A nanobody against the repressor YvoA

The surface this nanobody covers on YvoA, a bacterial helix-turn-helix transcriptional repressor, is a patch of helices and loops where hydrophobic side chains lie among polar and charged ones. Every structure described here, and every verdict on whether an edit helps or harms binding, comes from computation rather than measurement.

Target sequence: MIILDYQDRRPIYEQITEKFRTLIYQGALPAGSRLPSVRQLAMELSINPNTIQRAYMTLEQEGLIYPVKGKGNFVAETQQIQEKSKEDFRKEFLELVRRGINTGMTEEELMTLVQKGYEEEQR

Starting binder sequence: QLQLVESGGGLVQAGGSMRLSCAASGSSPFLSDGWHRQAPGKQRELVAAILSDLTAYDDSVKGRFTISRDNTKNTVYLQMNSLKVEDTAVYYCARTDVDGGELKEYWGQGTQVTVSS

Predicted structure:
């Protein structure tokens, strides 16, 4: 039987993904920037290349980078990324709200959770 | 433990230049080096980062600041040109290490940069 660990730290590929995501969302990496190759970054970090590949695939799936055949992976347009990211978030959030309503959560309970979320990020 | 020591801060006139250095005393694999700053009453903000051969800059410093790294000295630099009064802050270097299958962020103690008009 495999026991899931609900308290553990995020997998390293997700941590790497988050690092790049933050730099791209903040506009610190301009559109058209070429990311390090999977092989180069894996070698520098001394980790399995599949870990980097998974991080880059996640960024691509989110629309933050795009591959160019034979050239590598590049940062997508910052303004369009921000707009797409907000739209994708809006869709996911509304679906989560719908599930909350179906579970019996009130509007007030959901609004309190939003406020709590902002407070936790301020810490 | 990884230790980061900043140097090079001080007082400079607006329009001037200054170079910050951050020496690291560890030898673990790392994802990035970066510089952050915190002005009085403000939150700490990213200034520049270097990941492998990729550099990243906050919009407010693009074209004026340059981050670089000397791997033989395990040192990261921030060249600051065309300084403005708004650049006045405590500058911190940071390194994101790979340690035990996890990213860990280490910080220096900070160095004061004051830009006078």
């Amino acid at each position: 039987m495999i026991i899931l660990d609900y308290q553990d730290r995020r997998p390293i590929y997700e941590q790497i993904t988050e690092k790049f995501r933050t730099l791209i969302y903040q506009g610190a990496l301009p559109a058209g920037s070429r990311l390090p190759s999977v092989r180069q970054l894996a070698m520098e970090l001394s980790i399995n290349p599949n870990t980097i590949q998974r991080a880059y695939m996640t960024l691509e799936q989110e629309g933050l980078i795009y591959p160019v055949k034979g050239k590598g992976n590049f940062v997508a347009e910052t303004q369009q990324i921000q707009e797409k990211s907000k739209e994708d978030f809006r869709k996911e959030f509304l679906e989560l709200v719908r599930r909350g309503i179906n579970t019996g959560m009130t509007e007030e309970e959901l609004m309190t959770l939003v406020q709590k979320g902002y407070e936790e990020e301020q810490r | 433990q990884l230790q980061l020591v900043e140097s090079g801060g001080g007082l400079v006139q607006a329009g001037g230049s200054m170079r910050l250095s951050c020496a690291a005393s560890g030898s673990s694999p790392f994802l990035s080096d970066g510089w952050h700053r915190q002005a009085p009453g403000k939150q700490r903000e990213l200034v520049a980062a270097i990941l492998s051969d990729l550099t990243a800059y906050d919009d407010s410093v693009k074209g004026r600041f340059t981050i670089s790294r000397d791997n033989t000295k395990n040192t990261v630099y921030l060249q600051m040109n065309s300084l403005k009064v708004e650049d006045t802050a405590v500058y911190y270097c940071a390194r994101t290490d790979v340690d035990g299958g996890e990213l860990k962020e280490y910080w220096g103690q900070g160095t004061q940069v004051t830009v006078s008009s």

Numbering is sequential along each chain, with no antibody scheme. At the start, the binder's CDR1 loop lies against target Lys19, Leu41 and Leu45. CDR2 covers target Phe20, Leu23, Ala28, Leu29 and Pro36, while CDR3 reaches target residues from Arg9 to Lys19. Edits always name binder residues, and each mutant is built on and compared with the best design so far, called the reference.

The Leu51Trp+Tyr57Thr+Leu103Arg mutant's predicted grip on the target is far looser than before. In the reference, binder Leu51 rests on target Phe20 and Leu23, binder Tyr57 shares a backbone hydrogen bond with target Ala28, and binder Leu103 covers target Ile12, Gln15 and Ile16. The mutant cannot be placed reliably. Added bulk and charge may disturb two largely hydrophobic contacts.

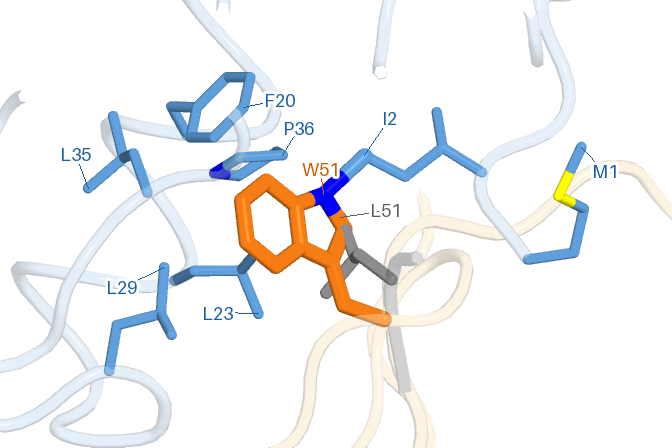
Leu51Trp near target Phe20, Leu23 and Leu29, with the old side chain gray, the new one orange and target residues blue. The close-ups each come from a single predicted structure, whose polar contacts are dashed; the discussion ignores those that don't recur across predictions.

Carrying Leu31Met+Leu54Trp+Leu103His, the modelled complex appears much less stable than the reference. Besides the leucine at 103, the binder gives up Leu31, which meets target Lys19, Leu41 and Leu45, and Leu54, which meets target Leu29 and Pro36. No dependable structure emerges to show which replacement fits badly.

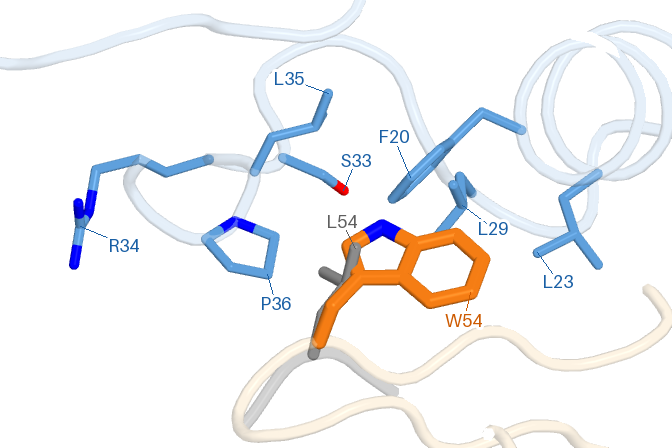
Leu54Trp, laid onto the reference pose, near target Leu29 and Pro36.

The Tyr57Gln+Leu103His mutant's engagement with the target is predicted to fade sharply. Its position is uncertain, but glutamine could in principle keep the backbone bond to target Ala28. Suspicion therefore falls on the polar histidine beside target Ile12 and Ile16, although that edit is not isolated.

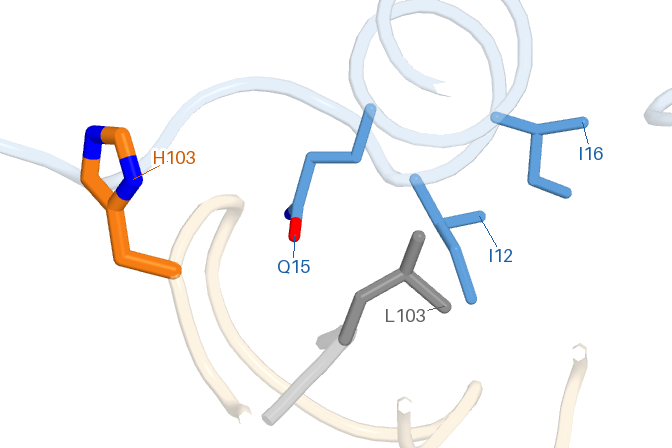
Leu103His, laid onto the reference pose, near target Ile12, Gln15 and Ile16.

For Leu31Tyr+Thr55Met, computed binding is far weaker than that of the reference, and the new contacts are unresolved. Binder Thr55 only grazes target Leu29, whereas binder Leu31 nestles among target Lys19, Leu41 and Leu45. A broad tyrosine ring in that niche seems the likelier problem.

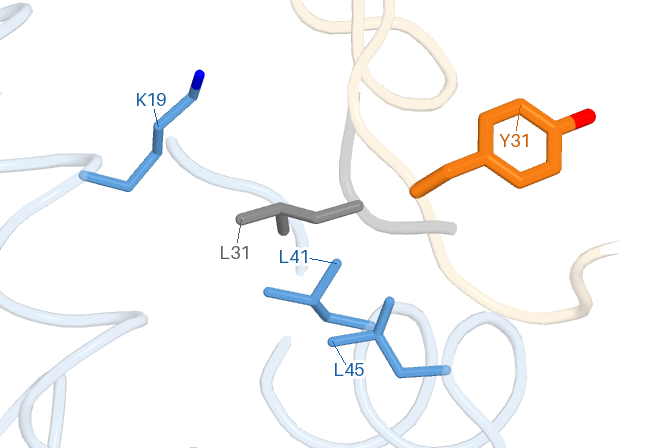
Leu31Tyr, laid onto the reference pose, near target Lys19, Leu41 and Leu45.

The Ser52Trp mutant loses much of its predicted affinity. This CDR2 serine sits against target Pro36 and hydrogen-bonds to target Gln40 and Glu44. Tryptophan alone leaves the binder without a trustworthy placement, probably because its rigid rings cannot fit this polar corner.

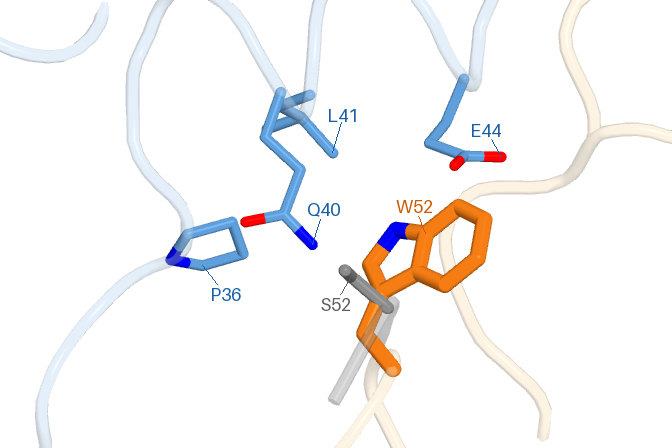
Ser52Trp near target Pro36, Gln40 and Glu44.

Ser52Gly+Ala56Asp+Val98Ile is computed to be strongly unfavorable. The edits remove the serine's hydroxyl, put a charge where binder Ala56 meets target Ala28 and Leu29, and enlarge the CDR3 residue on target Leu45. Burying aspartate against nonpolar groups could be costly, but no reliable structure separates the three effects.

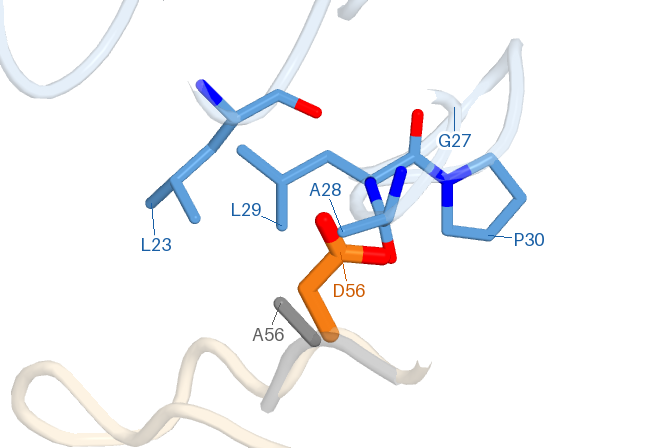
Ala56Asp, laid onto the reference pose, near target Ala28 and Leu29.

With Leu54Glu+Thr96Tyr, the binder's grip is expected to be far looser. Glutamate replaces a hydrophobic partner of target Leu29 and Pro36, and tyrosine replaces the small CDR3 threonine that hydrogen-bonds to target Lys19. Either could be responsible, and how the mutant would sit remains unclear.

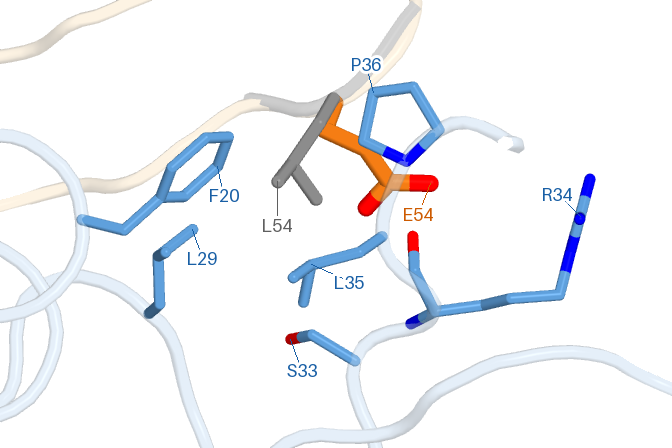
Leu54Glu, laid onto the reference pose, near target Leu29 and Pro36.

Carrying Gly101Asn+Glu102Arg, the modelled complex appears more stable than the reference. Binder position 101 skims target Ile12 and Gln15 both before and after. At 102, a salt bridge to target Arg9 gives way to faint contact with target Gln7, Asp8, Ile12 and Gln15. These contacts do not explain the gain. Both CDR3 edits enter the reference.

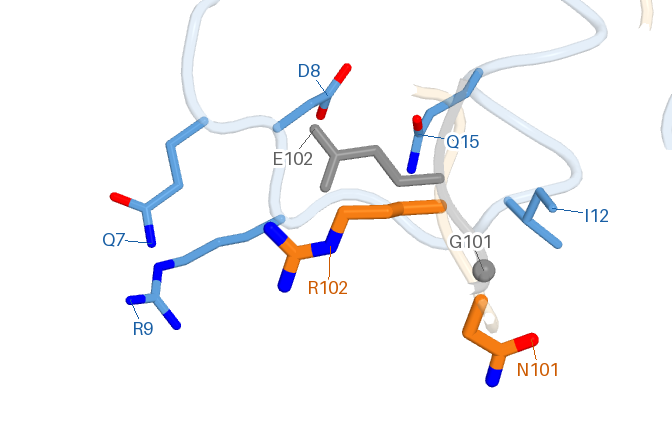
Gly101Asn+Glu102Arg near target Asp8, Arg9, Ile12 and Gln15.

The Ser52Lys mutant's predicted engagement with the target fades. Lysine keeps the contact with target Pro36 and trades serine's hydrogen bond to target Glu44 for packing and a salt bridge. The charge pair may not repay the cost of immobilizing a long side chain and stripping away its water.

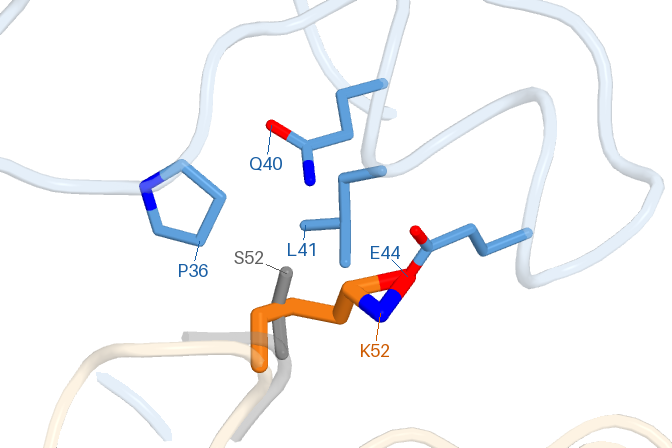
Ser52Lys near target Pro36, Gln40 and Glu44.

For Ala56Gly, computed binding is stronger than that of the reference. Alanine presses on target Ala28 and Leu29, while glycine merely brushes that loop. The backbone bond from binder Tyr57 to target Ala28 disappears, as does the packing of binder Leu103 on target Ile12. In exchange, binder Leu31, Leu46 and Leu54 gain contacts with target Phe20, Gln26 and Ser33, respectively. Removing one methyl group seems to let the whole binder settle differently, and the edit is carried forward.

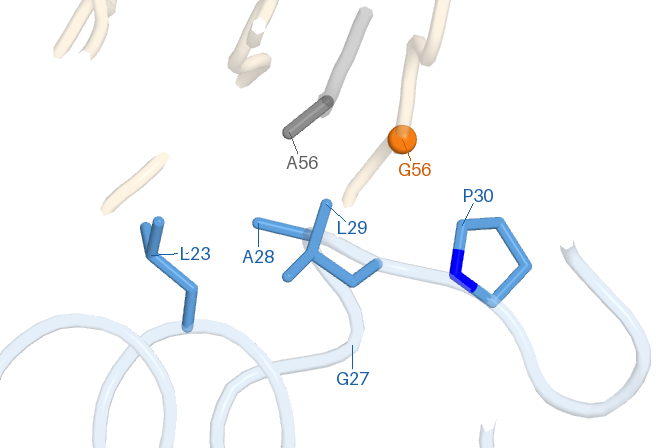
Ala56Gly near target Gly27, Ala28, Leu29 and Pro30.

The Ser28Gly mutant roughly keeps its predicted affinity. Neither residue at this CDR1 position makes lasting contact with the target, which fits the neutral result. The reference is unchanged.

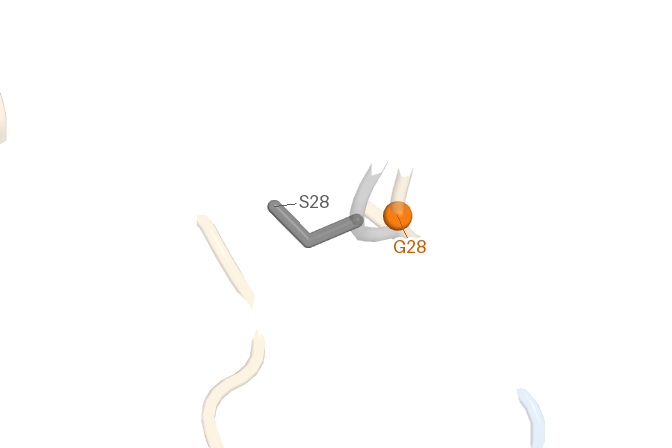
Ser28Gly, with no target residue close enough to draw.

Pro29Phe+Thr96Ser+Arg102Leu has essentially no computed effect and is not adopted. Phenylalanine keeps proline's contact with target Leu45 and adds target Ser46, while serine's hydroxyl can stand in for threonine's at target Lys19. Leucine rests on target Asp8 where arginine made only glancing contacts, and binder Leu103 also reaches target Lys19. Extra contact need not bring a net gain.

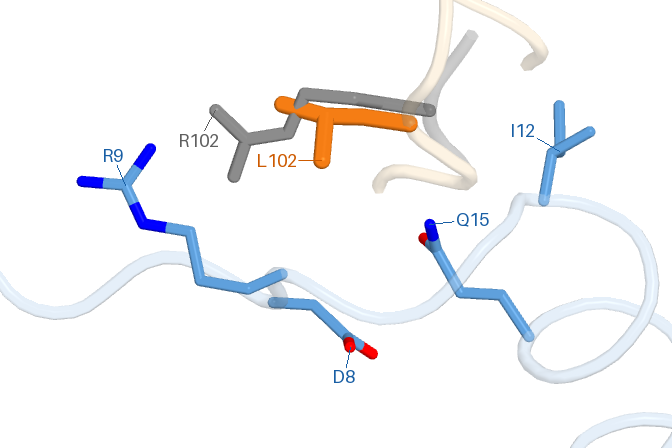
Arg102Leu near target Asp8, Arg9, Ile12 and Gln15.

The Ser32Asn+Gly56Phe mutant's modelled grip is far looser than before. Asparagine, like serine, hardly reaches target Lys19 and Leu23. Phenylalanine lies on target Gly27, Ala28 and Pro30, but binder Leu46 loses target Gln26. The ring may prop apart surfaces that glycine allows to close.

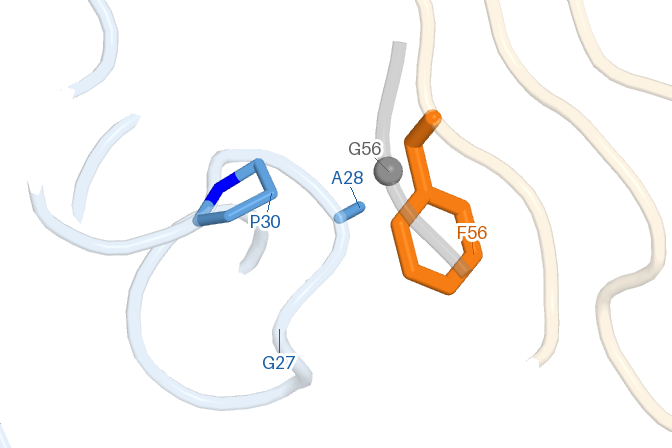
Gly56Phe near target Gly27, Ala28 and Pro30.

Carrying Ser52Gly+Leu54Ile+Tyr57Trp, the modelled complex appears about as stable as the reference, which stays. Glycine forfeits serine's contacts with target Pro36, Gln40 and Glu44. Isoleucine preserves packing on target Leu29, Ser33 and Leu35, and tryptophan, like tyrosine, remains peripheral near target Gly27. The serine's hydrogen bonds thus look dispensable, at least in this combination.

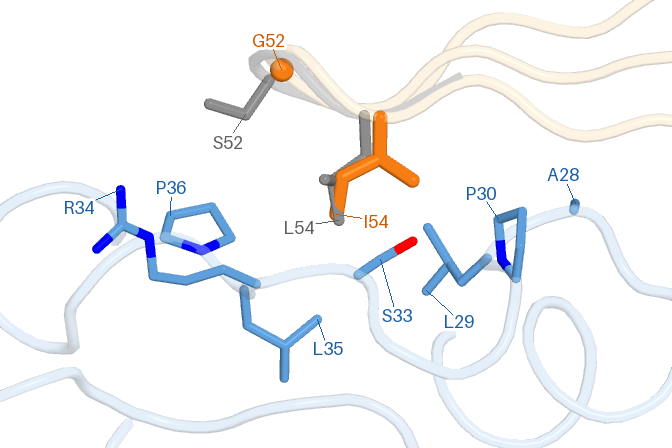
Ser52Gly+Leu54Ile near target Leu29, Ser33, Leu35 and Pro36.

The Gly56Ile+Arg102Lys mutant's engagement is expected to fade greatly. Lysine keeps arginine's charge and marginal role, while isoleucine pushes against target Leu23, Ala28 and Leu29. Binder Leu103 regains target Ile12, but the contacts that arrived with glycine, at target Phe20, Gln26 and Ser33, vanish. This reversal points to bulk at binder position 56.

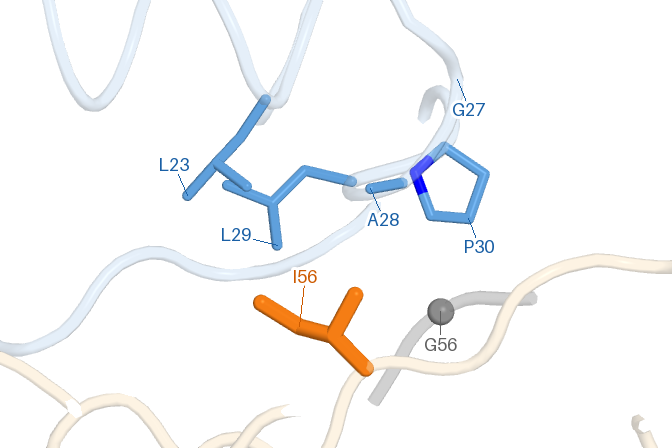
Gly56Ile near target Leu23, Ala28 and Leu29.

For Thr55Trp+Gly56Glu, predicted binding is far weaker than that of the reference. The binder shifts, and both positions lose their light touch on target Ala28 and Pro30. Binder Leu54 slides from target Leu29 and Ser33 onto Pro36. Target Glu44 loses its hydrogen bond to binder Ser52 and now lies near binder Asp53, where the like charges probably repel.

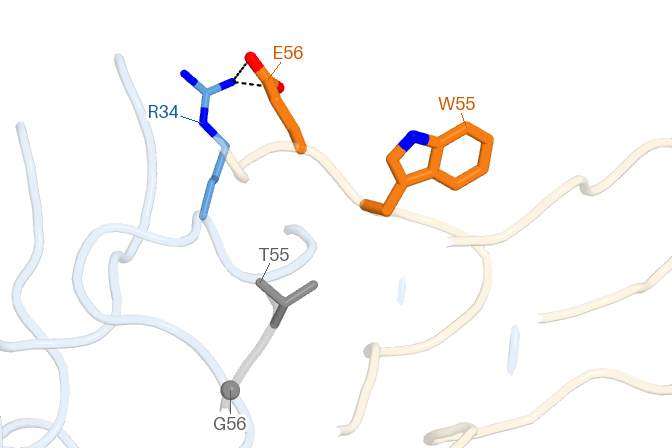
Thr55Trp+Gly56Glu near target Arg34, with the old binder laid onto the new pose.

The Phe30Ile+Glu105Asp mutant gains predicted affinity. Binder position 30, in CDR1, only skims target Leu45 with either side chain. In CDR3, the shorter aspartate reduces a salt bridge with target Lys19 to a slight contact. The contacts offer no clear reason for the improvement. Both edits join the reference.

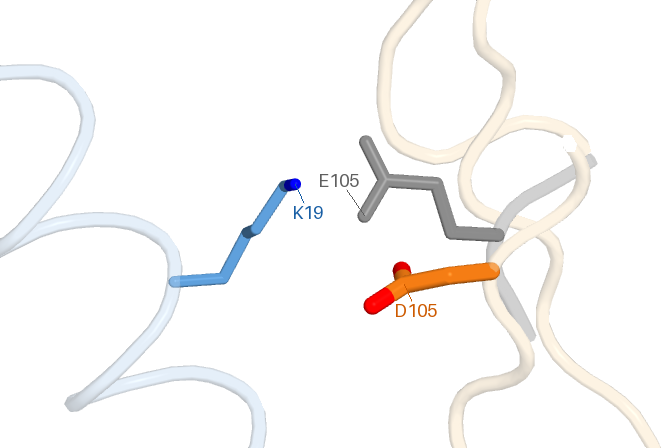
Glu105Asp near target Lys19.

Ser32Val+Leu54Val+Lys104Arg is computed to be favorable and becomes the reference. Binder Val32 packs against target Leu23, which serine scarcely reached. Binder Val54 keeps target Leu29 but releases target Ser33, Arg34 and Leu35. Binder position 104 still has no steady partner, while neighboring Leu103 gains target Lys19. The new hydrophobic contact is a plausible cause, though no mutant isolates it.

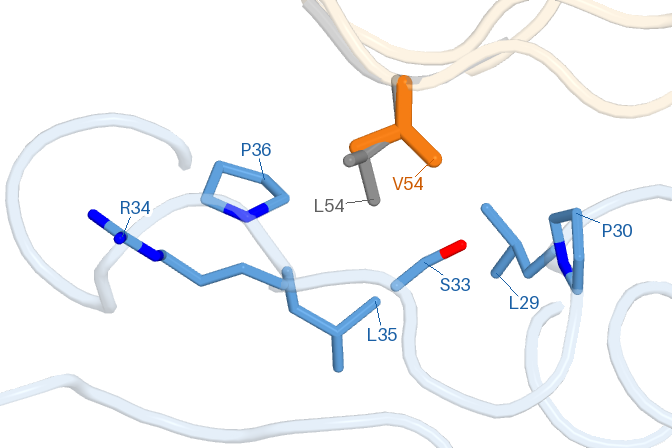
Leu54Val near target Leu29, Ser33, Arg34 and Leu35.

The best design overall carries Phe30Ile+Ser32Val+Leu54Val+Ala56Gly+Gly101Asn+Glu102Arg+Lys104Arg+Glu105Asp. It is predicted to bind far better than the start, and its interface is modelled with confidence.

Final binder sequence: QLQLVESGGGLVQAGGSMRLSCAASGSSPILVDGWHRQAPGKQRELVAAILSDVTGYDDSVKGRFTISRDNTKNTVYLQMNSLKVEDTAVYYCARTDVDGNRLRDYWGQGTQVTVSS

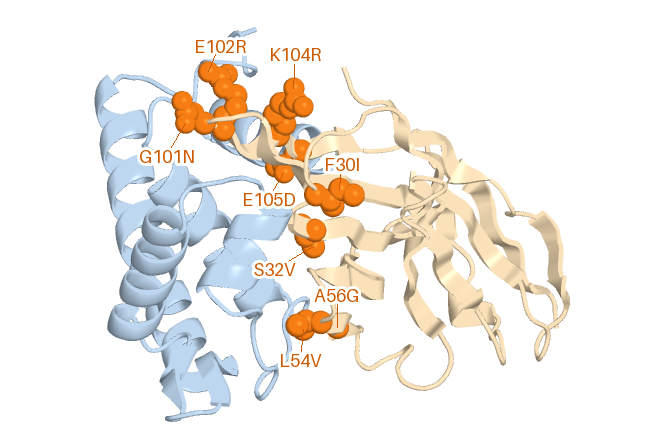
The whole final complex, with the target pale blue, the binder pale orange and side chains that differ from the start as orange spheres.

Against this target, the predictions favor a core of modestly sized aliphatic side chains. Binder Leu31 and Leu51 share target Phe20, binder Val32 covers target Leu23, and binder Val54 meets target Leu29, where leucine and isoleucine also serve. Binder Pro29 and Val98 rest on target Leu45, and binder Leu103 lies along target Gln15, Ile16 and Lys19. Glycine is preferred at binder position 56, apparently letting framework Leu46 reach target Gln26.

Polar contacts complete the modelled interface. Target Lys19 takes a hydrogen bond from binder Thr96 and, in the final structure, a salt bridge from binder Asp105. Binder Ser52 bonds to target Gln40 and Glu44, binder Asn101 and Leu103 make backbone hydrogen bonds to target Gln15, and framework Arg44 bonds to the backbone of target Gln122.

The predictions argue most directly against tryptophan or lysine at binder position 52. From combined edits, and so less certainly, they also disfavor bulk or charge at binder position 56, large aromatic rings at 31, 51, 54 and 96, and polar or charged replacements at 54 and 103.